Biochemist: The target is a HicB-like antitoxin domain-containing protein from the Parcubacteria group.

Target sequence: MFMLNERKYTIETEQETDGRWIAEVLEIPGVLAYGDTLEQAQANVEALTFRIMAEEIEENTSKNVFGFSNIAFSLS

Starting minibinder: NKKKFSSKELENAIRKQFIKEFGVMPPLAVAEKFLDAVTGKGEPERMFHRQLEKMAKFYGIPSLKEKKGQDEFKEKLKKAVEDFIKENQ

Structural biologist: Every structure and binding verdict here comes from prediction, not measurement.

Biochemist: In the first trial, the binder's Arg15 starts with salt bridges to the target's Glu55 and Glu59. Would you expect arginine 15 to threonine to help engagement?

Structural biologist: No, it is predicted to hinder it. Threonine makes no steady target contact, and the binder's Leu28 stops packing against Glu55. A short, neutral side chain probably cannot serve this acidic stretch of helix.

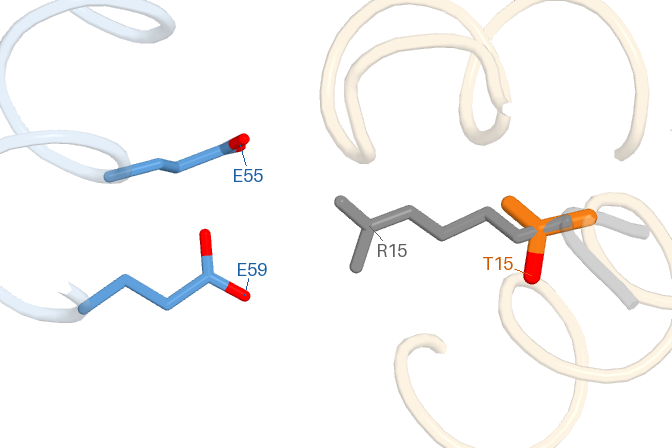
Arginine 15 to threonine near Glu55 and Glu59, with the old side chain gray, the new one orange and target residues blue. Dashes in these pictures mark polar contacts in a single prediction; a bond that most other predictions lack is treated as absent in the text.

Biochemist: The binder's Arg46 packs and forms a salt bridge with the target's Glu16, close to the target's like-charged Arg20. What impact does arginine 46 to lysine have?

Structural biologist: Predicted binding strength is about the same. Lysine keeps the salt bridge, which may be what counts. The starting design remains the running best.

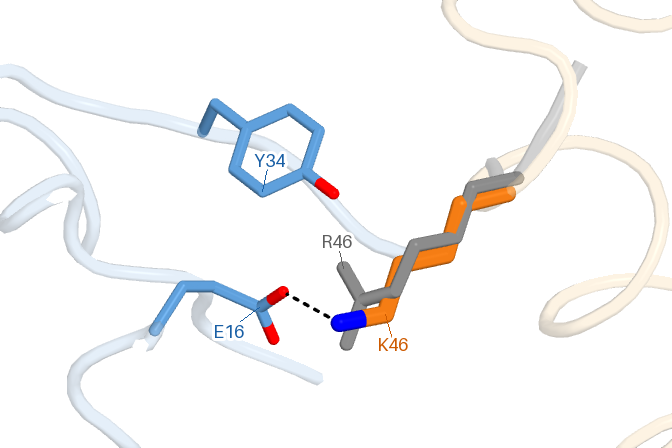
Arginine 46 to lysine, with the target's Glu16 and Tyr34.

Biochemist: The binder's Met55 rests against Pro29 in a target loop. What does methionine 55 to threonine do?

Structural biologist: It impairs predicted binding. The model cannot place this variant reliably, so its contacts offer no explanation. Threonine may be too small and polar to cover the proline ring.

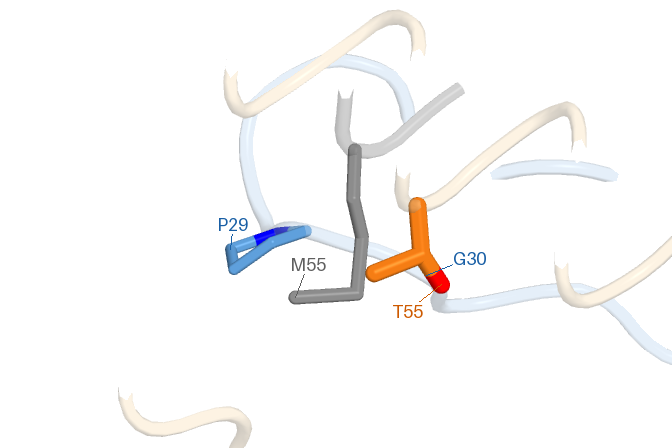
Methionine 55 to threonine, with the target's Pro29 and Gly30.

Biochemist: The binder's Lys54 packs against the target's Glu24 and forms a salt bridge with it. Would lysine 54 to asparagine disrupt binding?

Structural biologist: No, it enhances predicted binding and becomes the running best. Asparagine hydrogen-bonds to Glu24 and the target's Gly30 backbone, and packs on its Leu32. The binder's Lys33 gains a hydrogen bond to the Leu32 backbone and contact with the target's Leu48. The binder's Met55 reaches Gly30, though its Ala29 leaves the target's Ile52. A shorter polar side chain may let the surfaces settle together.

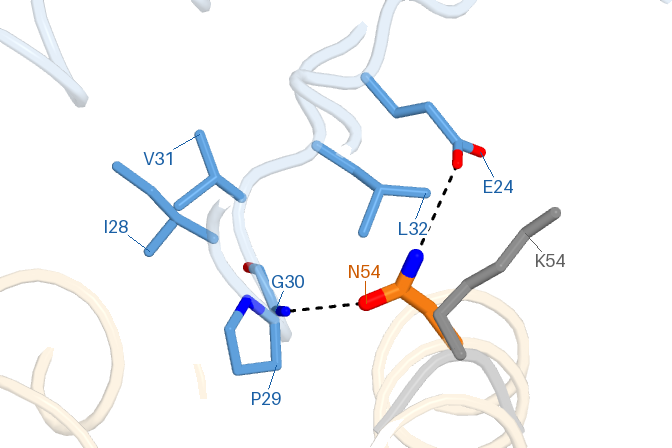
Lysine 54 to asparagine, with the target's Glu24, Gly30 and Leu32.

Biochemist: The binder's Gln51 hydrogen-bonds to the target's Gly30 backbone. Is glutamine 51 to methionine enhancing, neutral or detrimental?

Structural biologist: Enhancing, by prediction, so it joins Asn54 in the running best. Methionine gives up the hydrogen bond and only grazes Gly30 and the target's Leu32, so the contacts don't explain the gain. Perhaps a nonpolar side chain is easier to bury beside that leucine.

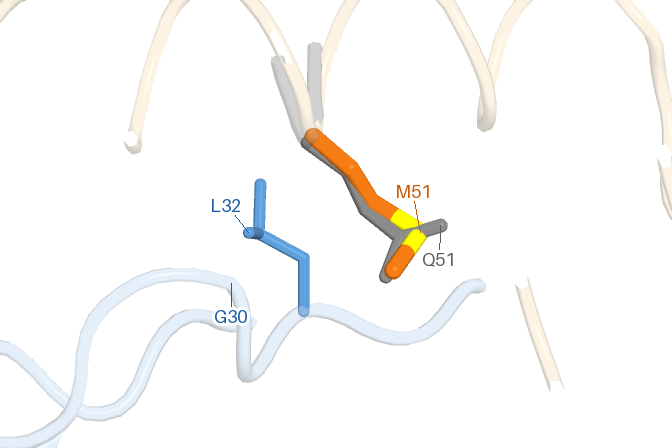
Glutamine 51 to methionine, with the target's Gly30 and Leu32.

Biochemist: The binder's Val30 lies against the target's Gly30. How should valine 30 to isoleucine compare with the running best?

Structural biologist: It is likely comparable, and isn't kept. Isoleucine packs instead on the target's Val31, Leu48 and Ile52. This hydrophobic patch seems to accommodate the extra carbon without rewarding it.

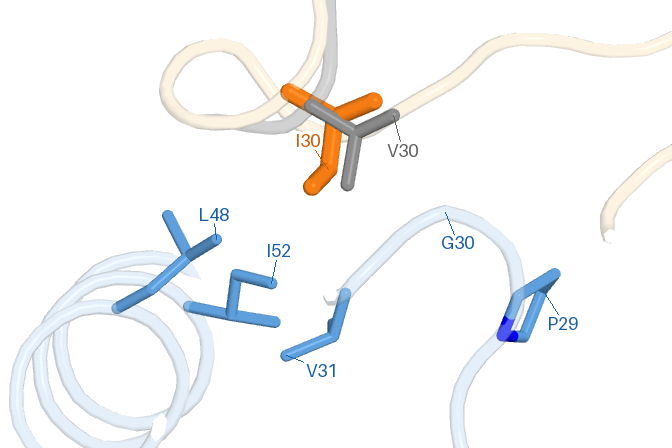
Valine 30 to isoleucine, with the target's Gly30, Val31, Leu48 and Ile52.

Biochemist: In the running best, the binder's Arg46 pairs with the target's Asp18 as well as Glu16, still near Arg20. Would you expect arginine 46 to histidine to help?

Structural biologist: No, it should hinder engagement. A hydrogen bond to Glu16 replaces both salt bridges. Histidine is shorter and mostly uncharged, and since lysine was tolerated, the missing charge is the likely cost.

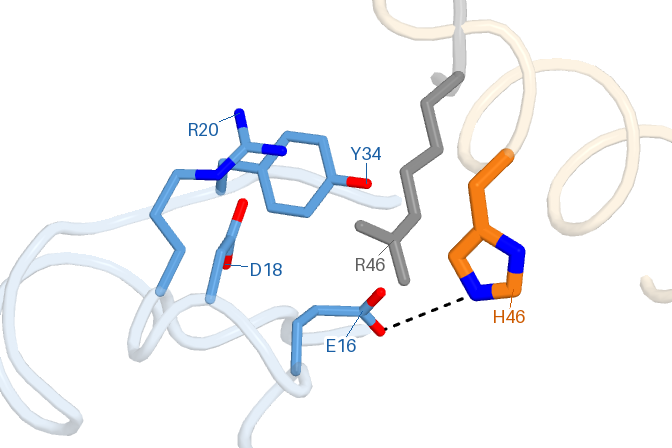
Arginine 46 to histidine, with the target's Glu16, Asp18 and Arg20.

Biochemist: The binder's Met55 now covers the target's Pro29 and Gly30. What is the impact of methionine 55 to serine?

Structural biologist: Computed binding strength decreases. Serine hardly reaches either residue. Together with the threonine result, that suggests this loop needs a larger nonpolar partner.

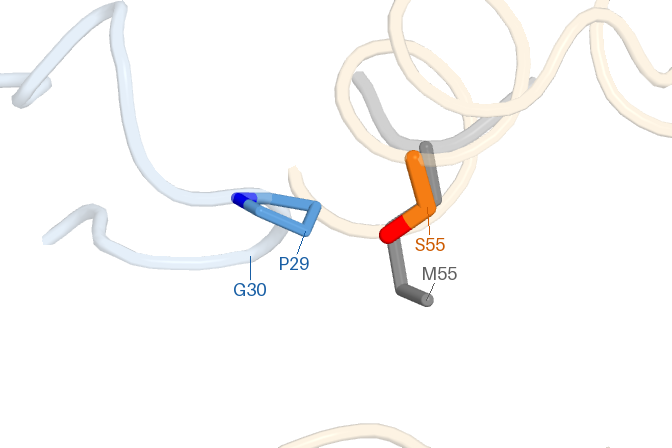
Methionine 55 to serine, with the target's Pro29 and Gly30.

Biochemist: The binder's Asn54 hydrogen-bonds to the target's Glu24 and Gly30 backbone and packs on its Leu32. What does asparagine 54 to serine do?

Structural biologist: It enhances modelled binding, so the running best now carries Met51 and Ser54. Serine keeps both hydrogen bonds, although the Leu32 contact goes and the binder's Met55 loses Gly30. Lost contacts don't explain an improvement, but a smaller side chain may make the same bonds with less crowding.

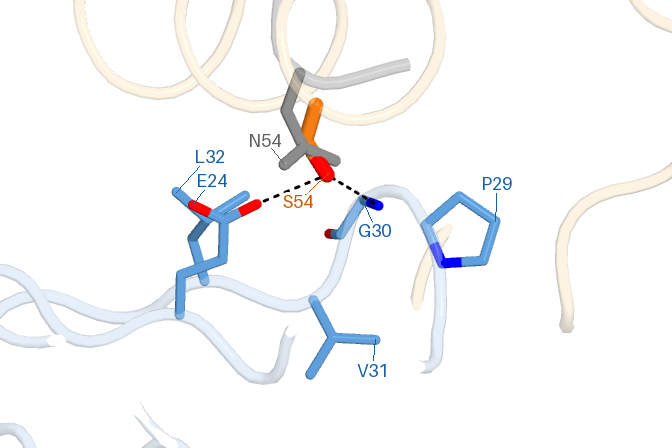
Asparagine 54 to serine, with the target's Glu24, Gly30 and Leu32.

Biochemist: With the binder's Ser54 holding those bonds to Glu24 and Gly30, would serine 54 to histidine disrupt binding?

Structural biologist: Yes, predicted binding suffers, and serine stays. Histidine packs on the target's Glu24, Pro29 and Leu32 and hydrogen-bonds to its Val25 and Gly30 backbones, while the binder's Met55 regains Gly30. But the hydrogen bond to Glu24 is gone, and the ring may be too bulky here. Touching more of the target need not mean fitting it better.

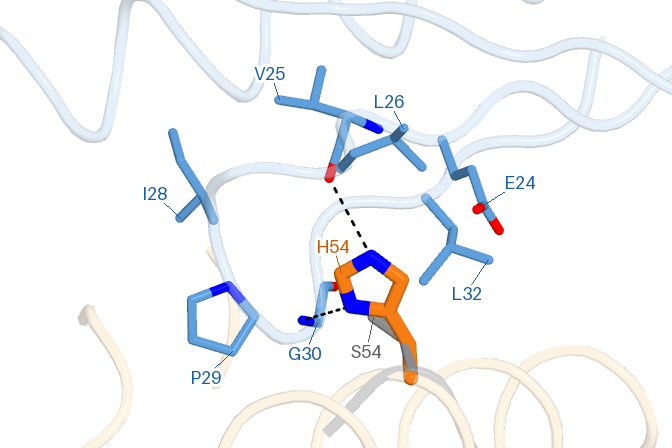
Serine 54 to histidine, with the target's Glu24, Val25, Pro29, Gly30 and Leu32.

Biochemist: Pro27, in a binder loop, sits against the target's Ile52. How would you classify proline 27 to serine?

Structural biologist: Neutral in the prediction, so proline stays. Serine touches Ile52 too, suggesting that this contact doesn't depend on the proline ring.

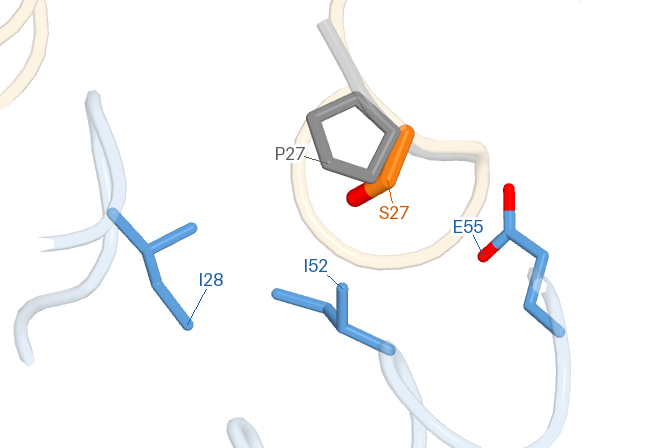
Proline 27 to serine, with the target's Ile28, Ile52 and Glu55.

Biochemist: The binder's Met55 currently packs only on the target's Pro29. What is the expected outcome of methionine 55 to isoleucine?

Structural biologist: Likely comparable to the running best, which keeps methionine. Isoleucine covers Pro29 and Gly30, and the binder's Phe58 gains contact with the target's Glu27. Isoleucine branches like threonine yet is tolerated, so nonpolar bulk is probably what matters.

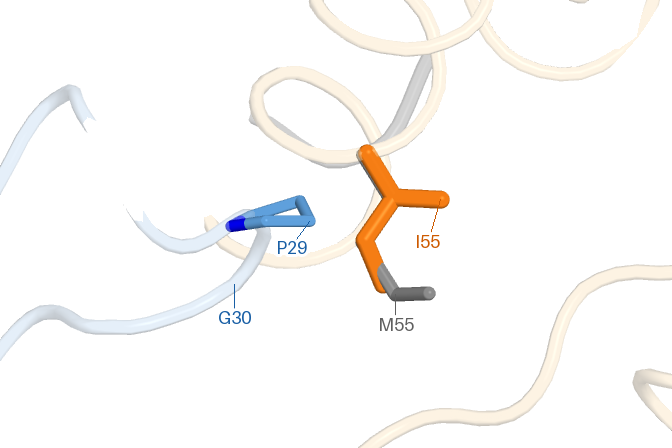
Methionine 55 to isoleucine, with the target's Pro29 and Gly30.

Biochemist: The binder's Arg50 forms salt bridges with the target's Glu14 and Glu16 and packs on its Ile22. Would you expect arginine 50 to tryptophan to help?

Structural biologist: No, it should weaken engagement. Tryptophan still packs on Ile22 and hydrogen-bonds to Glu16, but both salt bridges vanish. These neighbouring glutamates apparently prefer a positive partner.

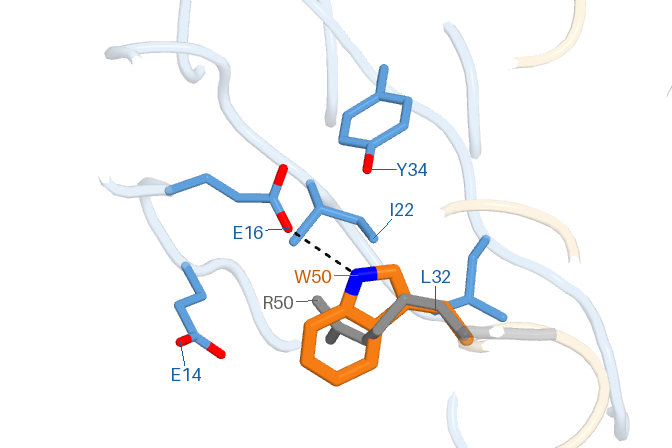
Arginine 50 to tryptophan, with the target's Glu14, Glu16 and Ile22.

Biochemist: Back at the binder's Ser54, hydrogen-bonded to the target's Glu24 and Gly30, what impact does serine 54 to tyrosine have?

Structural biologist: Predicted binding strength falls sharply. Tyrosine loses both bonds, instead hydrogen-bonding to the target's Val25 and Leu26 backbones and packing on Leu26, Pro29 and Gly30. The binder's Arg46 gains the target's Asp18 and Tyr34, but its Arg15 loses the salt bridge to Glu55, its Lys33 the bond to Leu32, and its Met47 the packing on Ile22. Such scattered changes suggest the large ring shifts the whole binder.

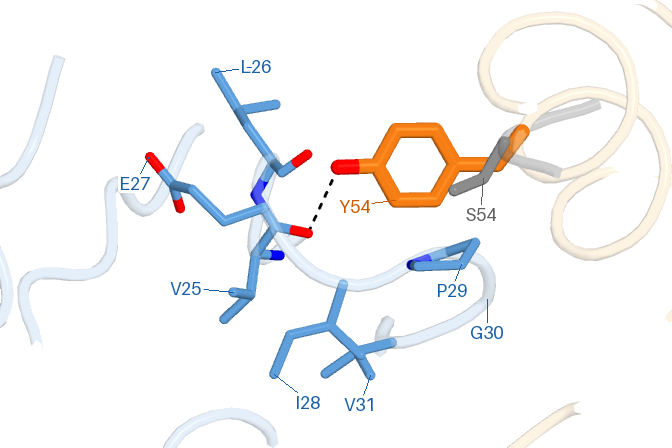
Serine 54 to tyrosine, with the target's Val25, Leu26, Pro29 and Gly30.

Biochemist: In the running best, the binder's Arg46 has its packing and salt bridge with the target's Glu16. What does arginine 46 to leucine do?

Structural biologist: It impairs computed binding. Leucine only brushes Glu16 and the target's Tyr34. With lysine tolerated and histidine unfavorable, this position seems to need a long, positive side chain.

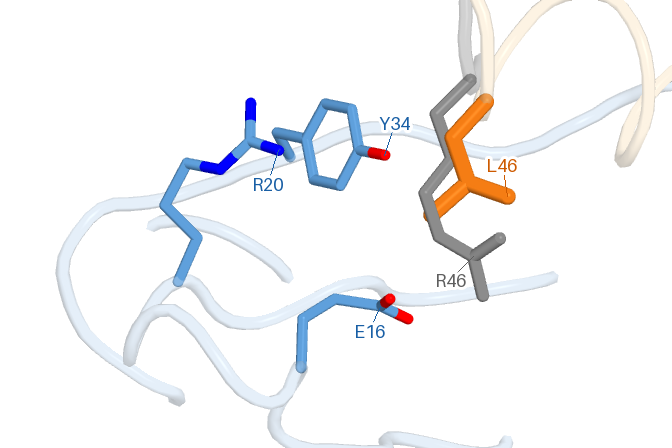
Arginine 46 to leucine, with the target's Glu16, Arg20 and Tyr34.

Biochemist: The binder's Glu32 forms a salt bridge with the target's Arg51. Would glutamate 32 to leucine disrupt binding?

Structural biologist: No, predicted binding looks undisturbed, though the swap isn't kept. Leucine finds no lasting contact, and the binder's Ala29 also leaves Arg51. The contacts don't explain this tolerance, but a salt bridge exposed to water may contribute little.

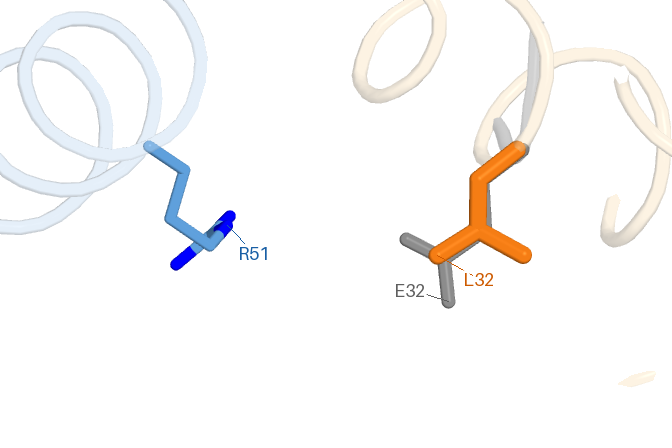
Glutamate 32 to leucine, with the target's Arg51.

Biochemist: The binder's Val30, in its second helix, packs on the target's Gly30. Is valine 30 to proline enhancing, neutral or detrimental?

Structural biologist: Strongly detrimental, by prediction. Proline touches Gly30 and the target's Ile52, while the binder's Ala29 gains Ile52 and its Phe58 gains Glu27. However, the target's Glu55 loses both its salt bridge with Arg15 and its hydrogen bond to the binder's Leu28 backbone, and Ala29 leaves Arg51. Since isoleucine was tolerated, proline's constrained backbone is the likely cause, displacing the start of this helix.

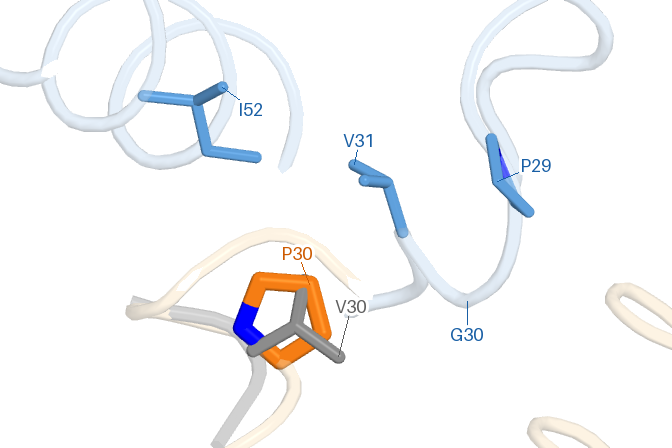
Valine 30 to proline, with the target's Gly30 and Ile52.

Biochemist: Which design is best overall?

Structural biologist: The one carrying glutamine 51 to methionine and lysine 54 to serine, the latter reached through asparagine. It is predicted to bind far better than the start, with a confidently modelled interface in which Met51 does pack on the target's Leu32.

Final sequence: NKKKFSSKELENAIRKQFIKEFGVMPPLAVAEKFLDAVTGKGEPERMFHRMLESMAKFYGIPSLKEKKGQDEFKEKLKKAVEDFIKENQ

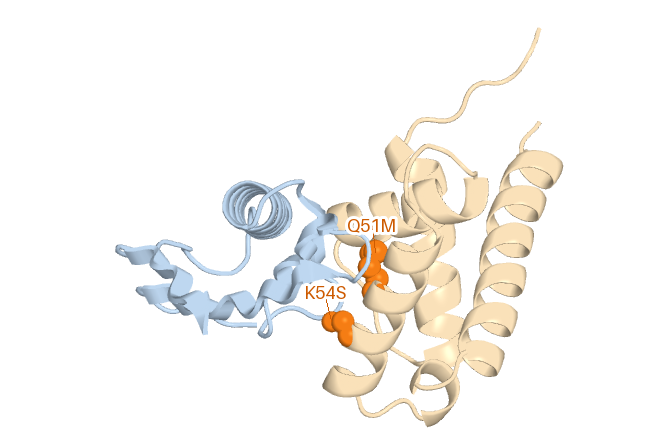
The final complex, with the target pale blue, the binder pale orange and side chains that differ from the start as orange spheres.

Biochemist: What does this target want from a binder?

Structural biologist: The predictions favor positive charge facing its glutamates: binder Arg15 at Glu55, Arg50 at Glu14 and Glu16, and arginine or lysine at binder position 46, also at Glu16. Glu24 is the exception, where a small polar residue at binder position 54, best of all serine, hydrogen-bonds to both that glutamate and the Gly30 backbone.

They also favor nonpolar side chains on the binder: methionine at 51 beside the target's Leu32, methionine or isoleucine at 55 over its Pro29, and valine or isoleucine at 30. The binder's Met47, Phe58 and Tyr59 add packing, and its Lys33 bonds to the Leu32 backbone, but none was varied. Binder positions 27 and 32 each tolerate the one swap tried.

What the predictions disfavor in the binder is losing the positive charge at 15, 46 or 50, small polar residues at 55, aromatic rings at 54 and proline at 30.